Researcher: The target is a DUF6974 domain-containing protein from Pseudomonadota, possibly just one domain of it: MSQLINYTTVAFTNEFVMNDFIKHCDDTSKVWGPAMKKRGLTRWVLTRIWNKGETFKVGILFEYDSKEAFEANMQYLAESFSNLPKTKELMMMAKVEGNRGITVLEV

The starting nanobody, numbered sequentially along the chain: QVQLVESGGGLVQAGDSLRLSCAASGRTSSIAITAWFRQAPGKEREFVAAILRSEGSRYYADSVRGRFTISKDNAKNTVNLRMNSLKSEDTAIYYCAALVPTGLSDDLSFDPTKYWGQGTQVTVSS

Folding the sequences together gives this model.
Amino acid sequence: MSQLINYTTVAFTNEFVMNDFIKHCDDTSKVWGPAMKKRGLTRWVLTRIWNKGETFKVGILFEYDSKEAFEANMQYLAESFSNLPKTKELMMMAKVEGNRGITVLEV
Amino acid sequence: QVQLVESGGGLVQAGDSLRLSCAASGRTSSIAITAWFRQAPGKEREFVAAILRSEGSRYYADSVRGRFTISKDNAKNTVNLRMNSLKSEDTAIYYCAALVPTGLSDDLSFDPTKYWGQGTQVTVSS
């Protein structure tokens, strides 16, 4: 049912920064979680990536109903979560690789 | 436009303490993160400690955790690194860095502008 999937990796300089980012997401999720779902987010998953050696990485999966849902959520995040000083500070200590795919095959 | 000046380096004995200071000038209100890095001869520059502006969160490399303390004096626009229980492996040039946020990029990343000081030598003899 998801038409657009954003799969993002975030690599941090050390484990404590990574853990604080995870906690920051959890601490704020009661606000942005429902707000994003109202705008067509269908699934959000944060994982610790464990098979890439000595790096401290998380993977974040965002699933959306449509491209319109993705666009609405991008605007929401830019005005909210991404605008928080703590979000900016933690993300400045990270390398981000974002990918946006349109579903072409699902089993 | 941020300028950084480190001070407090020197020659000490193993087990001694030192206090490094990083004085910032210019557009210091734009600094989101102040950090210390170090570079030993023949090695790459490595992270030591950082302090964040908004909530004062502090992060340390594993090799210095429990021995080093980063702190901030807002009145003096300085960030200090108190180094206790120094070891010979702490010998390095210590650099202060200031990270200034840029605008959010299209891929949701924040690429900071980084400013570096000139470095201060710390030498720990056995």

Modeller: All structures and binding changes here are computed predictions for each variant, not measurements.

Researcher: The first candidate swaps L to Y at positions 99 and 108 in the binder's CDR3. Is that a help, a hindrance or neither?

Modeller: A predicted hindrance. Y99 rests against target M92 just as the leucine does. L108 only grazes target M74, M91 and V96, while Y108 settles against M74. The contacts don't explain the decline, and the start remains the running best.

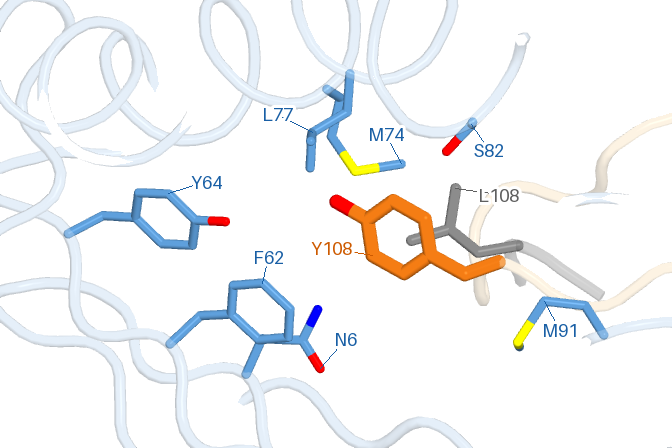
L to Y at position 108 near target M74 and M91, with the old side chain gray, the new one orange and target residues blue. The close-ups each come from a single predicted structure, whose polar contacts are dashed; the discussion ignores those that don't recur across predictions.

Researcher: Is binding lost with I to V at 33, R to T at 53, Y to S at 59 and L to N at 99?

Modeller: Yes, predicted binding falls sharply, with no reliable placement. In the running best, binder I33 meets target E89, M92 and M93. Y59, in CDR2, lies against target F16, V17, D20 and M93 and hydrogen-bonds to D20. Smaller side chains probably leave gaps, though no single swap can be blamed.

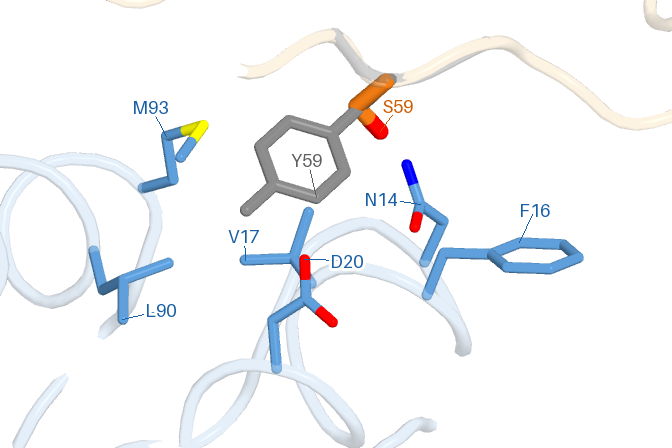
Y to S at 59, laid onto the earlier pose, near target F16, V17 and D20.

Researcher: Does the candidate with L to A at 52 and S to E at 109 lose affinity?

Modeller: Yes, it is predicted to lose a great deal, and its pose is uncertain. Binder L52 covers target E89 and M93, which alanine may be too short to do. The glutamate brings charge where S109 meets the nonpolar target V96.

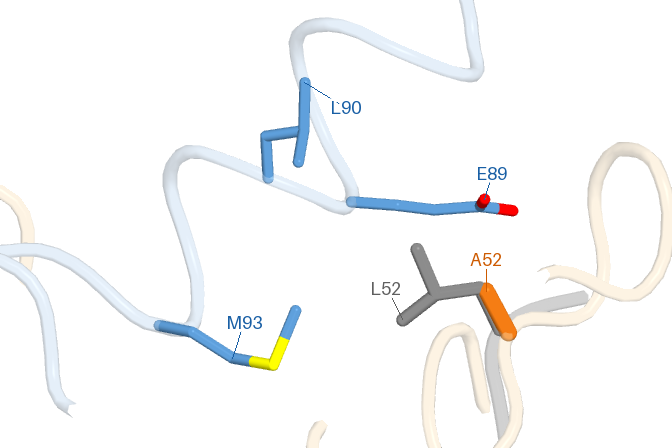
L to A at 52, near target E89, L90 and M93.

Researcher: Does complementarity improve with Y to A at 59, L to P at 104, S to A at 109 and P to R at 112?

Modeller: No, modelled binding is far worse, without a dependable pose. The binder gives up the Y59 ring and replaces P112, which sits against target M92, with a long charged chain. Either could be costly.

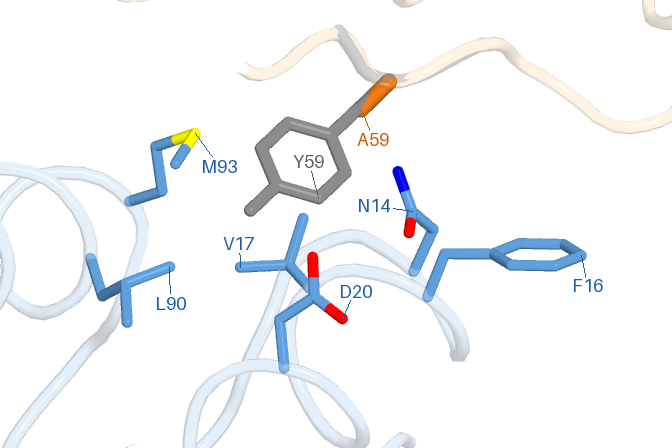
Y to A at 59, laid onto the earlier pose, near target F16, D20 and M93.

Researcher: Would you expect D to Q at 107 and F to Y at 110 to loosen the hold?

Modeller: Yes, the predicted hold loosens. Binder Y110 keeps the phenylalanine's contacts with target K88 and M91 and hydrogen-bonds to the S82 backbone. Q107 moves from the edge of target V96 and R100 to M74, L77 and S82. However, binder D106 loses its backbone hydrogen bond to target R100, and L52 leaves M93, so the new contacts may cost more than they add.

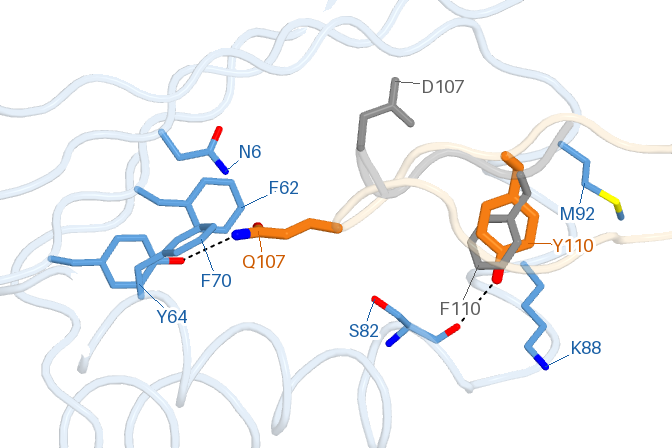
F to Y at 110 and D to Q at 107, with target F70, S82 and K88.

Researcher: What is your verdict on F to N at 110 and P to E at 112?

Modeller: A large hindrance, by prediction. Binder N110 hydrogen-bonds to the target K88 backbone and touches M92, but gives up the ring's packing against M91. E112 sets a charge against target M92, and binder D106 again loses its bond to R100. Polar groups probably suit these methionines poorly, even though binder L108 gains contact with target F81 and M91.

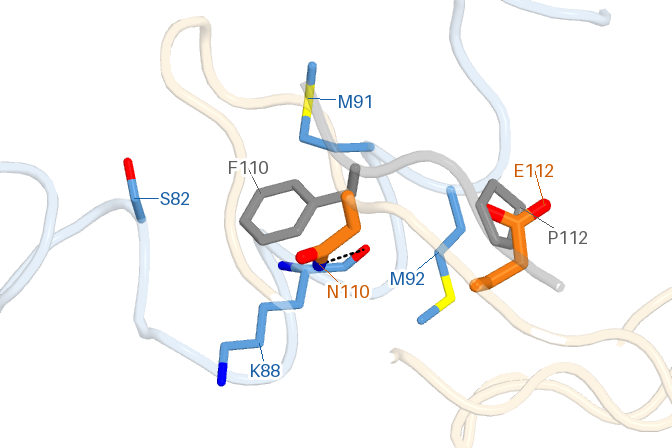
F to N at 110 and P to E at 112, near target K88, M91 and M92.

Researcher: Is binding lost with R to E at 53, Y to R at 59, L to G at 104 and L to Y at 108?

Modeller: Yes, it drops steeply in the prediction, and the pose is unresolved. Binder R53, L104 and L108 make only glancing contacts, so losing Y59 is the main suspect. E53 could also repel target E89.

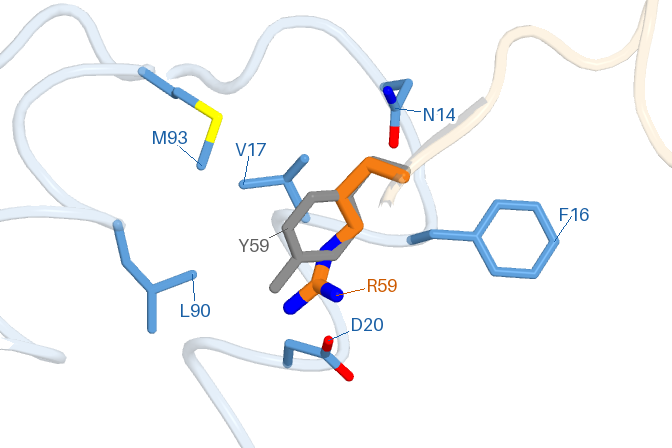
Y to R at 59, laid onto the earlier pose, near target F16, V17 and D20.

Researcher: Does the candidate with A to S at 32 and L to D at 108 lose affinity?

Modeller: No, it gains predicted affinity and becomes the running best, carrying both swaps forward. D108 trades the leucine's faint contacts for a salt bridge with target R100. S32, in CDR1, touches target M92 more lightly than alanine, and binder E55 nestles against target K86. The bridge may help, but its effect isn't isolated.

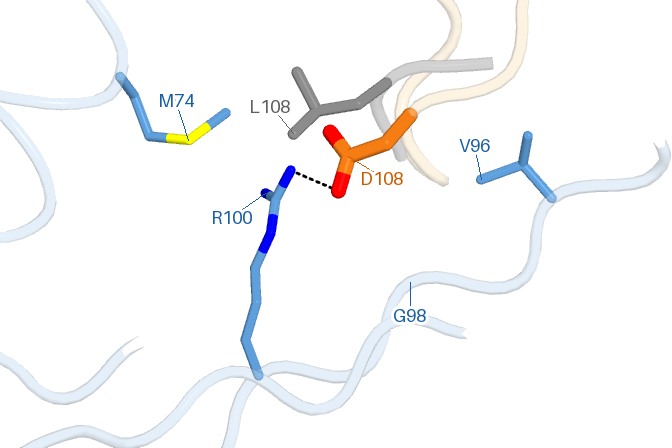
L to D at 108, near target V96, G98 and R100.

Researcher: Do Y to N at 59 and F to V at 110 improve complementarity?

Modeller: No, computed binding worsens greatly, with no trustworthy pose. The binder loses the rings that lie against target F16 and V17 on one side and K88 and M91 on the other. The shorter replacements probably cover too little.

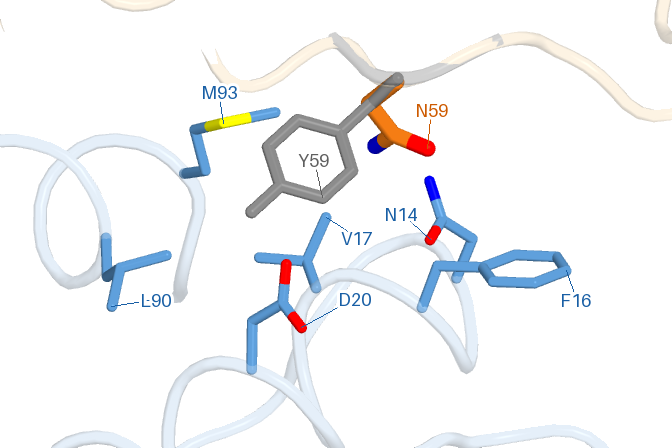
Y to N at 59, laid onto the earlier pose, near target F16, V17 and M93.

Researcher: Would Y to N at 59 with P to Y at 101 loosen the hold?

Modeller: Yes, the predicted hold is far looser and the placement unclear. Asparagine can hydrogen-bond but lacks the reach of binder Y59. A ring replacing P101 may also crowd target M92.

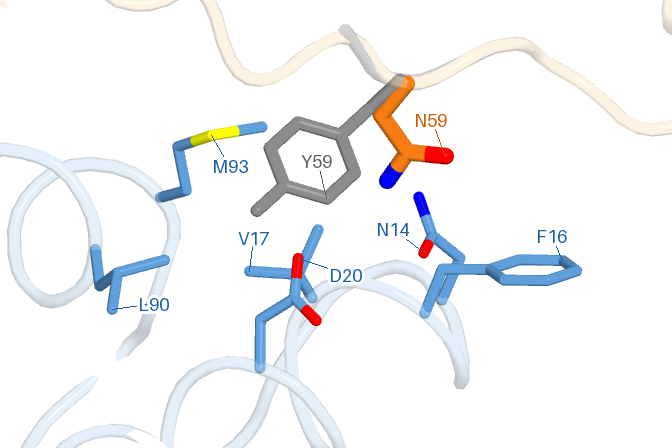
Y to N at 59, laid onto the earlier pose, near target V17, D20 and L90.

Researcher: Help, hindrance or neither: S to T at 32, Y to L at 59, D to N at 106 and F to L at 110?

Modeller: A severe predicted hindrance, with no convincing pose. The leucines keep binder positions 59 and 110 hydrophobic, but lack flat rings, and L59 has no hydroxyl for target D20. Greasiness alone may not suffice.

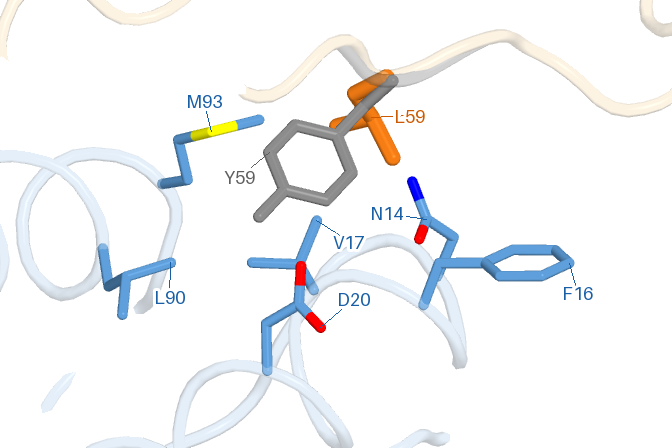
Y to L at 59, laid onto the earlier pose, near target F16, D20 and M93.

Researcher: Is binding lost with S to Y at 54, V to I at 100, P to R at 101 and D to E at 108?

Modeller: Yes, modelled binding declines heavily and the pose is doubtful, even with Y59 intact. Binder S54 hydrogen-bonds to target E89, with both backbone and side chain involved, and P101 meets target M92. Bulky replacements may disrupt either site.

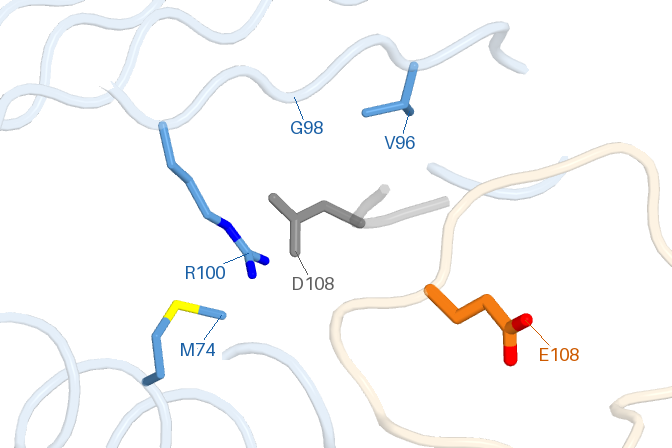
D to E at 108, laid onto the earlier pose, near target V96 and R100.

Researcher: Does the candidate with S to M at 54 and Y to R at 59 lose affinity?

Modeller: Yes, the predicted loss is large, and no pose is credible. Methionine removes the binder hydroxyl facing target E89. Arginine could in principle pair with target D20, but seems a poor match for the nonpolar F16, V17 and M93.

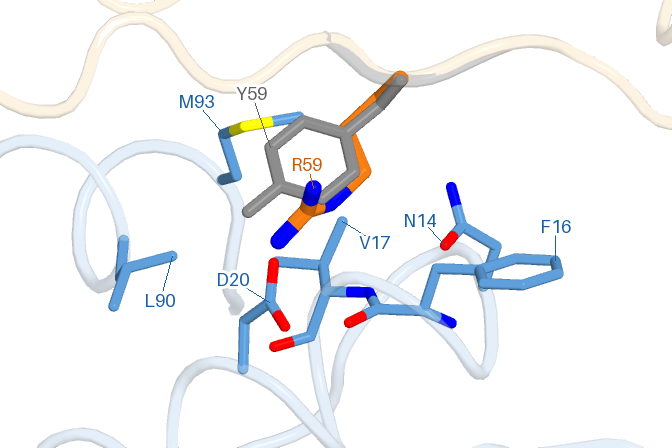
Y to R at 59, laid onto the earlier pose, near target D20, L90 and M93.

Researcher: Does complementarity improve with A to I at 50, R to F at 53, S to F at 54 and D to I at 106?

Modeller: No, predicted binding is much worse, with no settled placement. Binder R53 and S54 both hydrogen-bond to target E89 in the running best. Large hydrophobic groups there may crowd that charged residue and deprive it of polar partners.

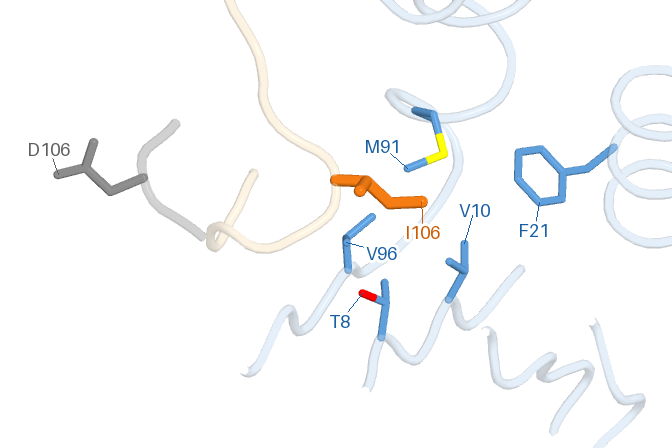
D to I at 106, laid onto the earlier pose, with target F21, M91 and V96.

Researcher: Would you expect L to Q at 52 and S to D at 109 to loosen the hold?

Modeller: Yes, drastically in the prediction, leaving the pose uncertain. As before, the binder loses its leucine over target M93 while gaining an acid beside V96. Both sites may prefer less polarity, but the effects can't be separated.

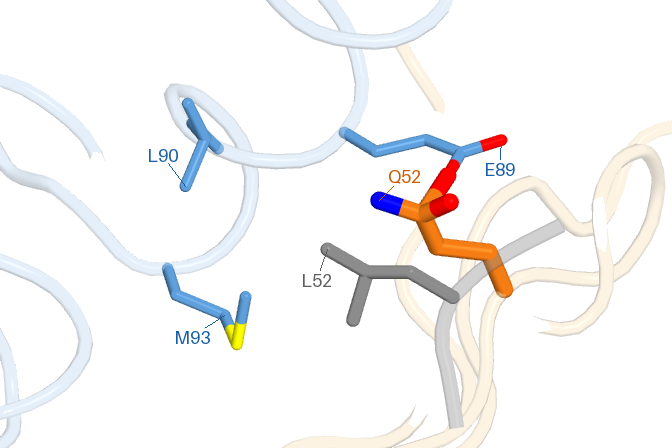
L to Q at 52, near target E89, L90 and M93.

Researcher: And your verdict on S to N at 32 and D to T at 107?

Modeller: A major predicted hindrance. Binder N32 presses against target E89 and M92, which serine only brushes. T107 lets go of the target, whereas D107 skims V96, E97 and G98. These modest changes don't explain so large a drop.

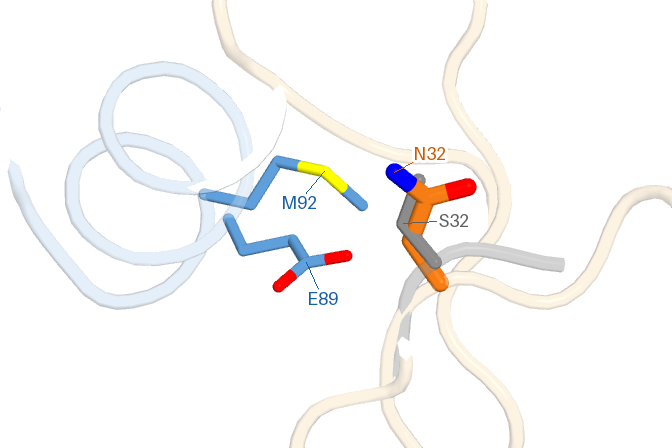
S to N at 32, near target E89 and M92.

Researcher: Is binding lost with D to R at 108, S to G at 109, F to I at 110 and P to V at 112?

Modeller: No, predicted binding is gained, and all four swaps enter the running best. R108 gives up the salt bridge with target R100, so that bridge is evidently dispensable. Binder I110 shifts from target S82, K88 and M91 to M91 and M92, while V112 stays against M92. G109 eases off target V96, and binder D107 settles along V96, E97 and G98. Branched nonpolar side chains may suit the methionines, and glycine may let the loop adjust.

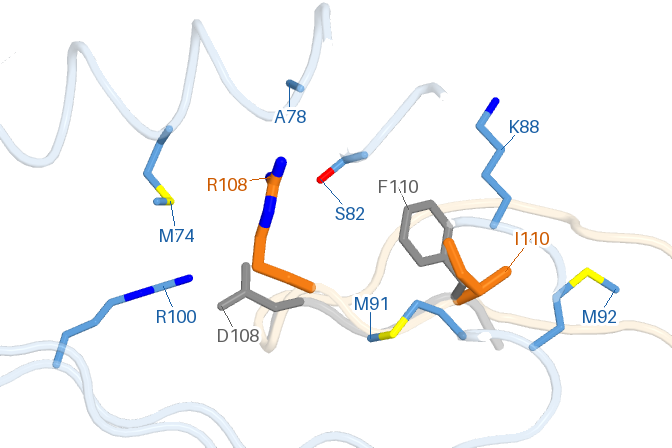
D to R at 108 and F to I at 110, near target M74, M91, M92 and R100.

Researcher: Does the candidate with E to D at 55 and L to F at 104 lose affinity?

Modeller: No, predicted affinity rises, and both swaps join the running best. D55 keeps the salt bridge to target K86, though it nears the like-charged E89. Binder L52 and S57 now reach K86, and the R53 backbone bonds to E89, while D107 leaves target V96 and E97. Neither residue at 104 touches the target steadily. The shorter acid may draw CDR2 closer.

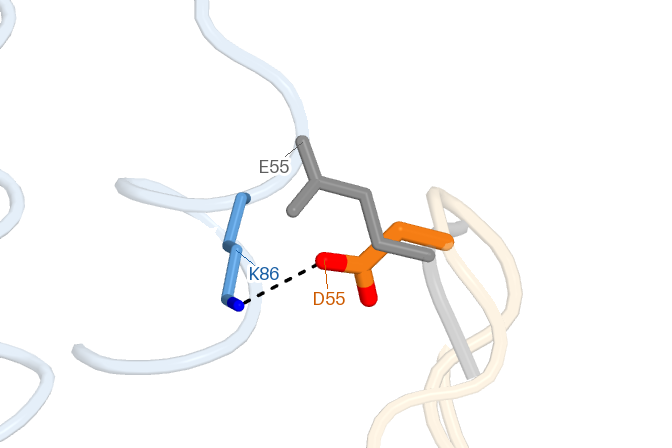
E to D at 55, beside target K86.

Researcher: Do Y to R at 59 and F to L at 104 improve complementarity?

Modeller: No, computed binding worsens sharply, with no reliable pose. Binder position 104 makes no lasting contact and merely returns to leucine, so losing the tyrosine against target F16, V17, D20 and M93 is the likelier cause.

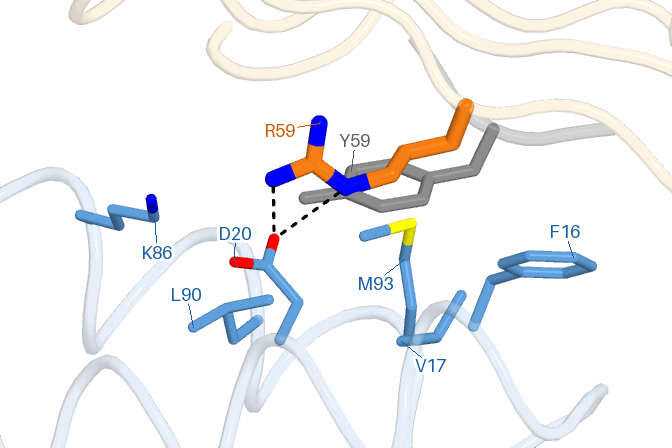
Y to R at 59, near target F16, V17, D20 and M93.

Researcher: Which design is best overall?

Modeller: The one carrying S32, D55, F104, R108, G109, I110 and V112. It is predicted to bind far better than the start, with a confidently modelled interface: QVQLVESGGGLVQAGDSLRLSCAASGRTSSISITAWFRQAPGKEREFVAAILRSDGSRYYADSVRGRFTISKDNAKNTVNLRMNSLKSEDTAIYYCAALVPTGFSDDRGIDVTKYWGQGTQVTVSS

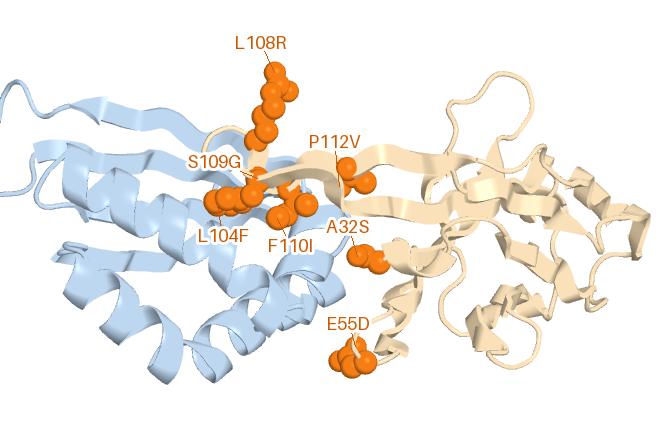
The final complex, target pale blue and binder pale orange, with side chains that differ from the start as orange spheres.

Researcher: What does this target want from a binder?

Modeller: The predictions favor tyrosine at binder position 59, covering target F16, V17 and M93 and hydrogen-bonding to D20. They favor nonpolar I33, L52, P101, I110 and V112 around the target's helical methionines, M91 to M93. In CDR2, small polar S54 suits target E89, while D55 and S57 engage K86. In CDR3, D106 forms a salt bridge with target R100, and D107 bonds backbone to backbone with G98. Position 108 tolerates either charge.

The predictions argue against replacing Y59 or L52, adding bulk at 54 or 101, and putting charge at 109 or 112. Every candidate combines swaps, so each preference remains an inference.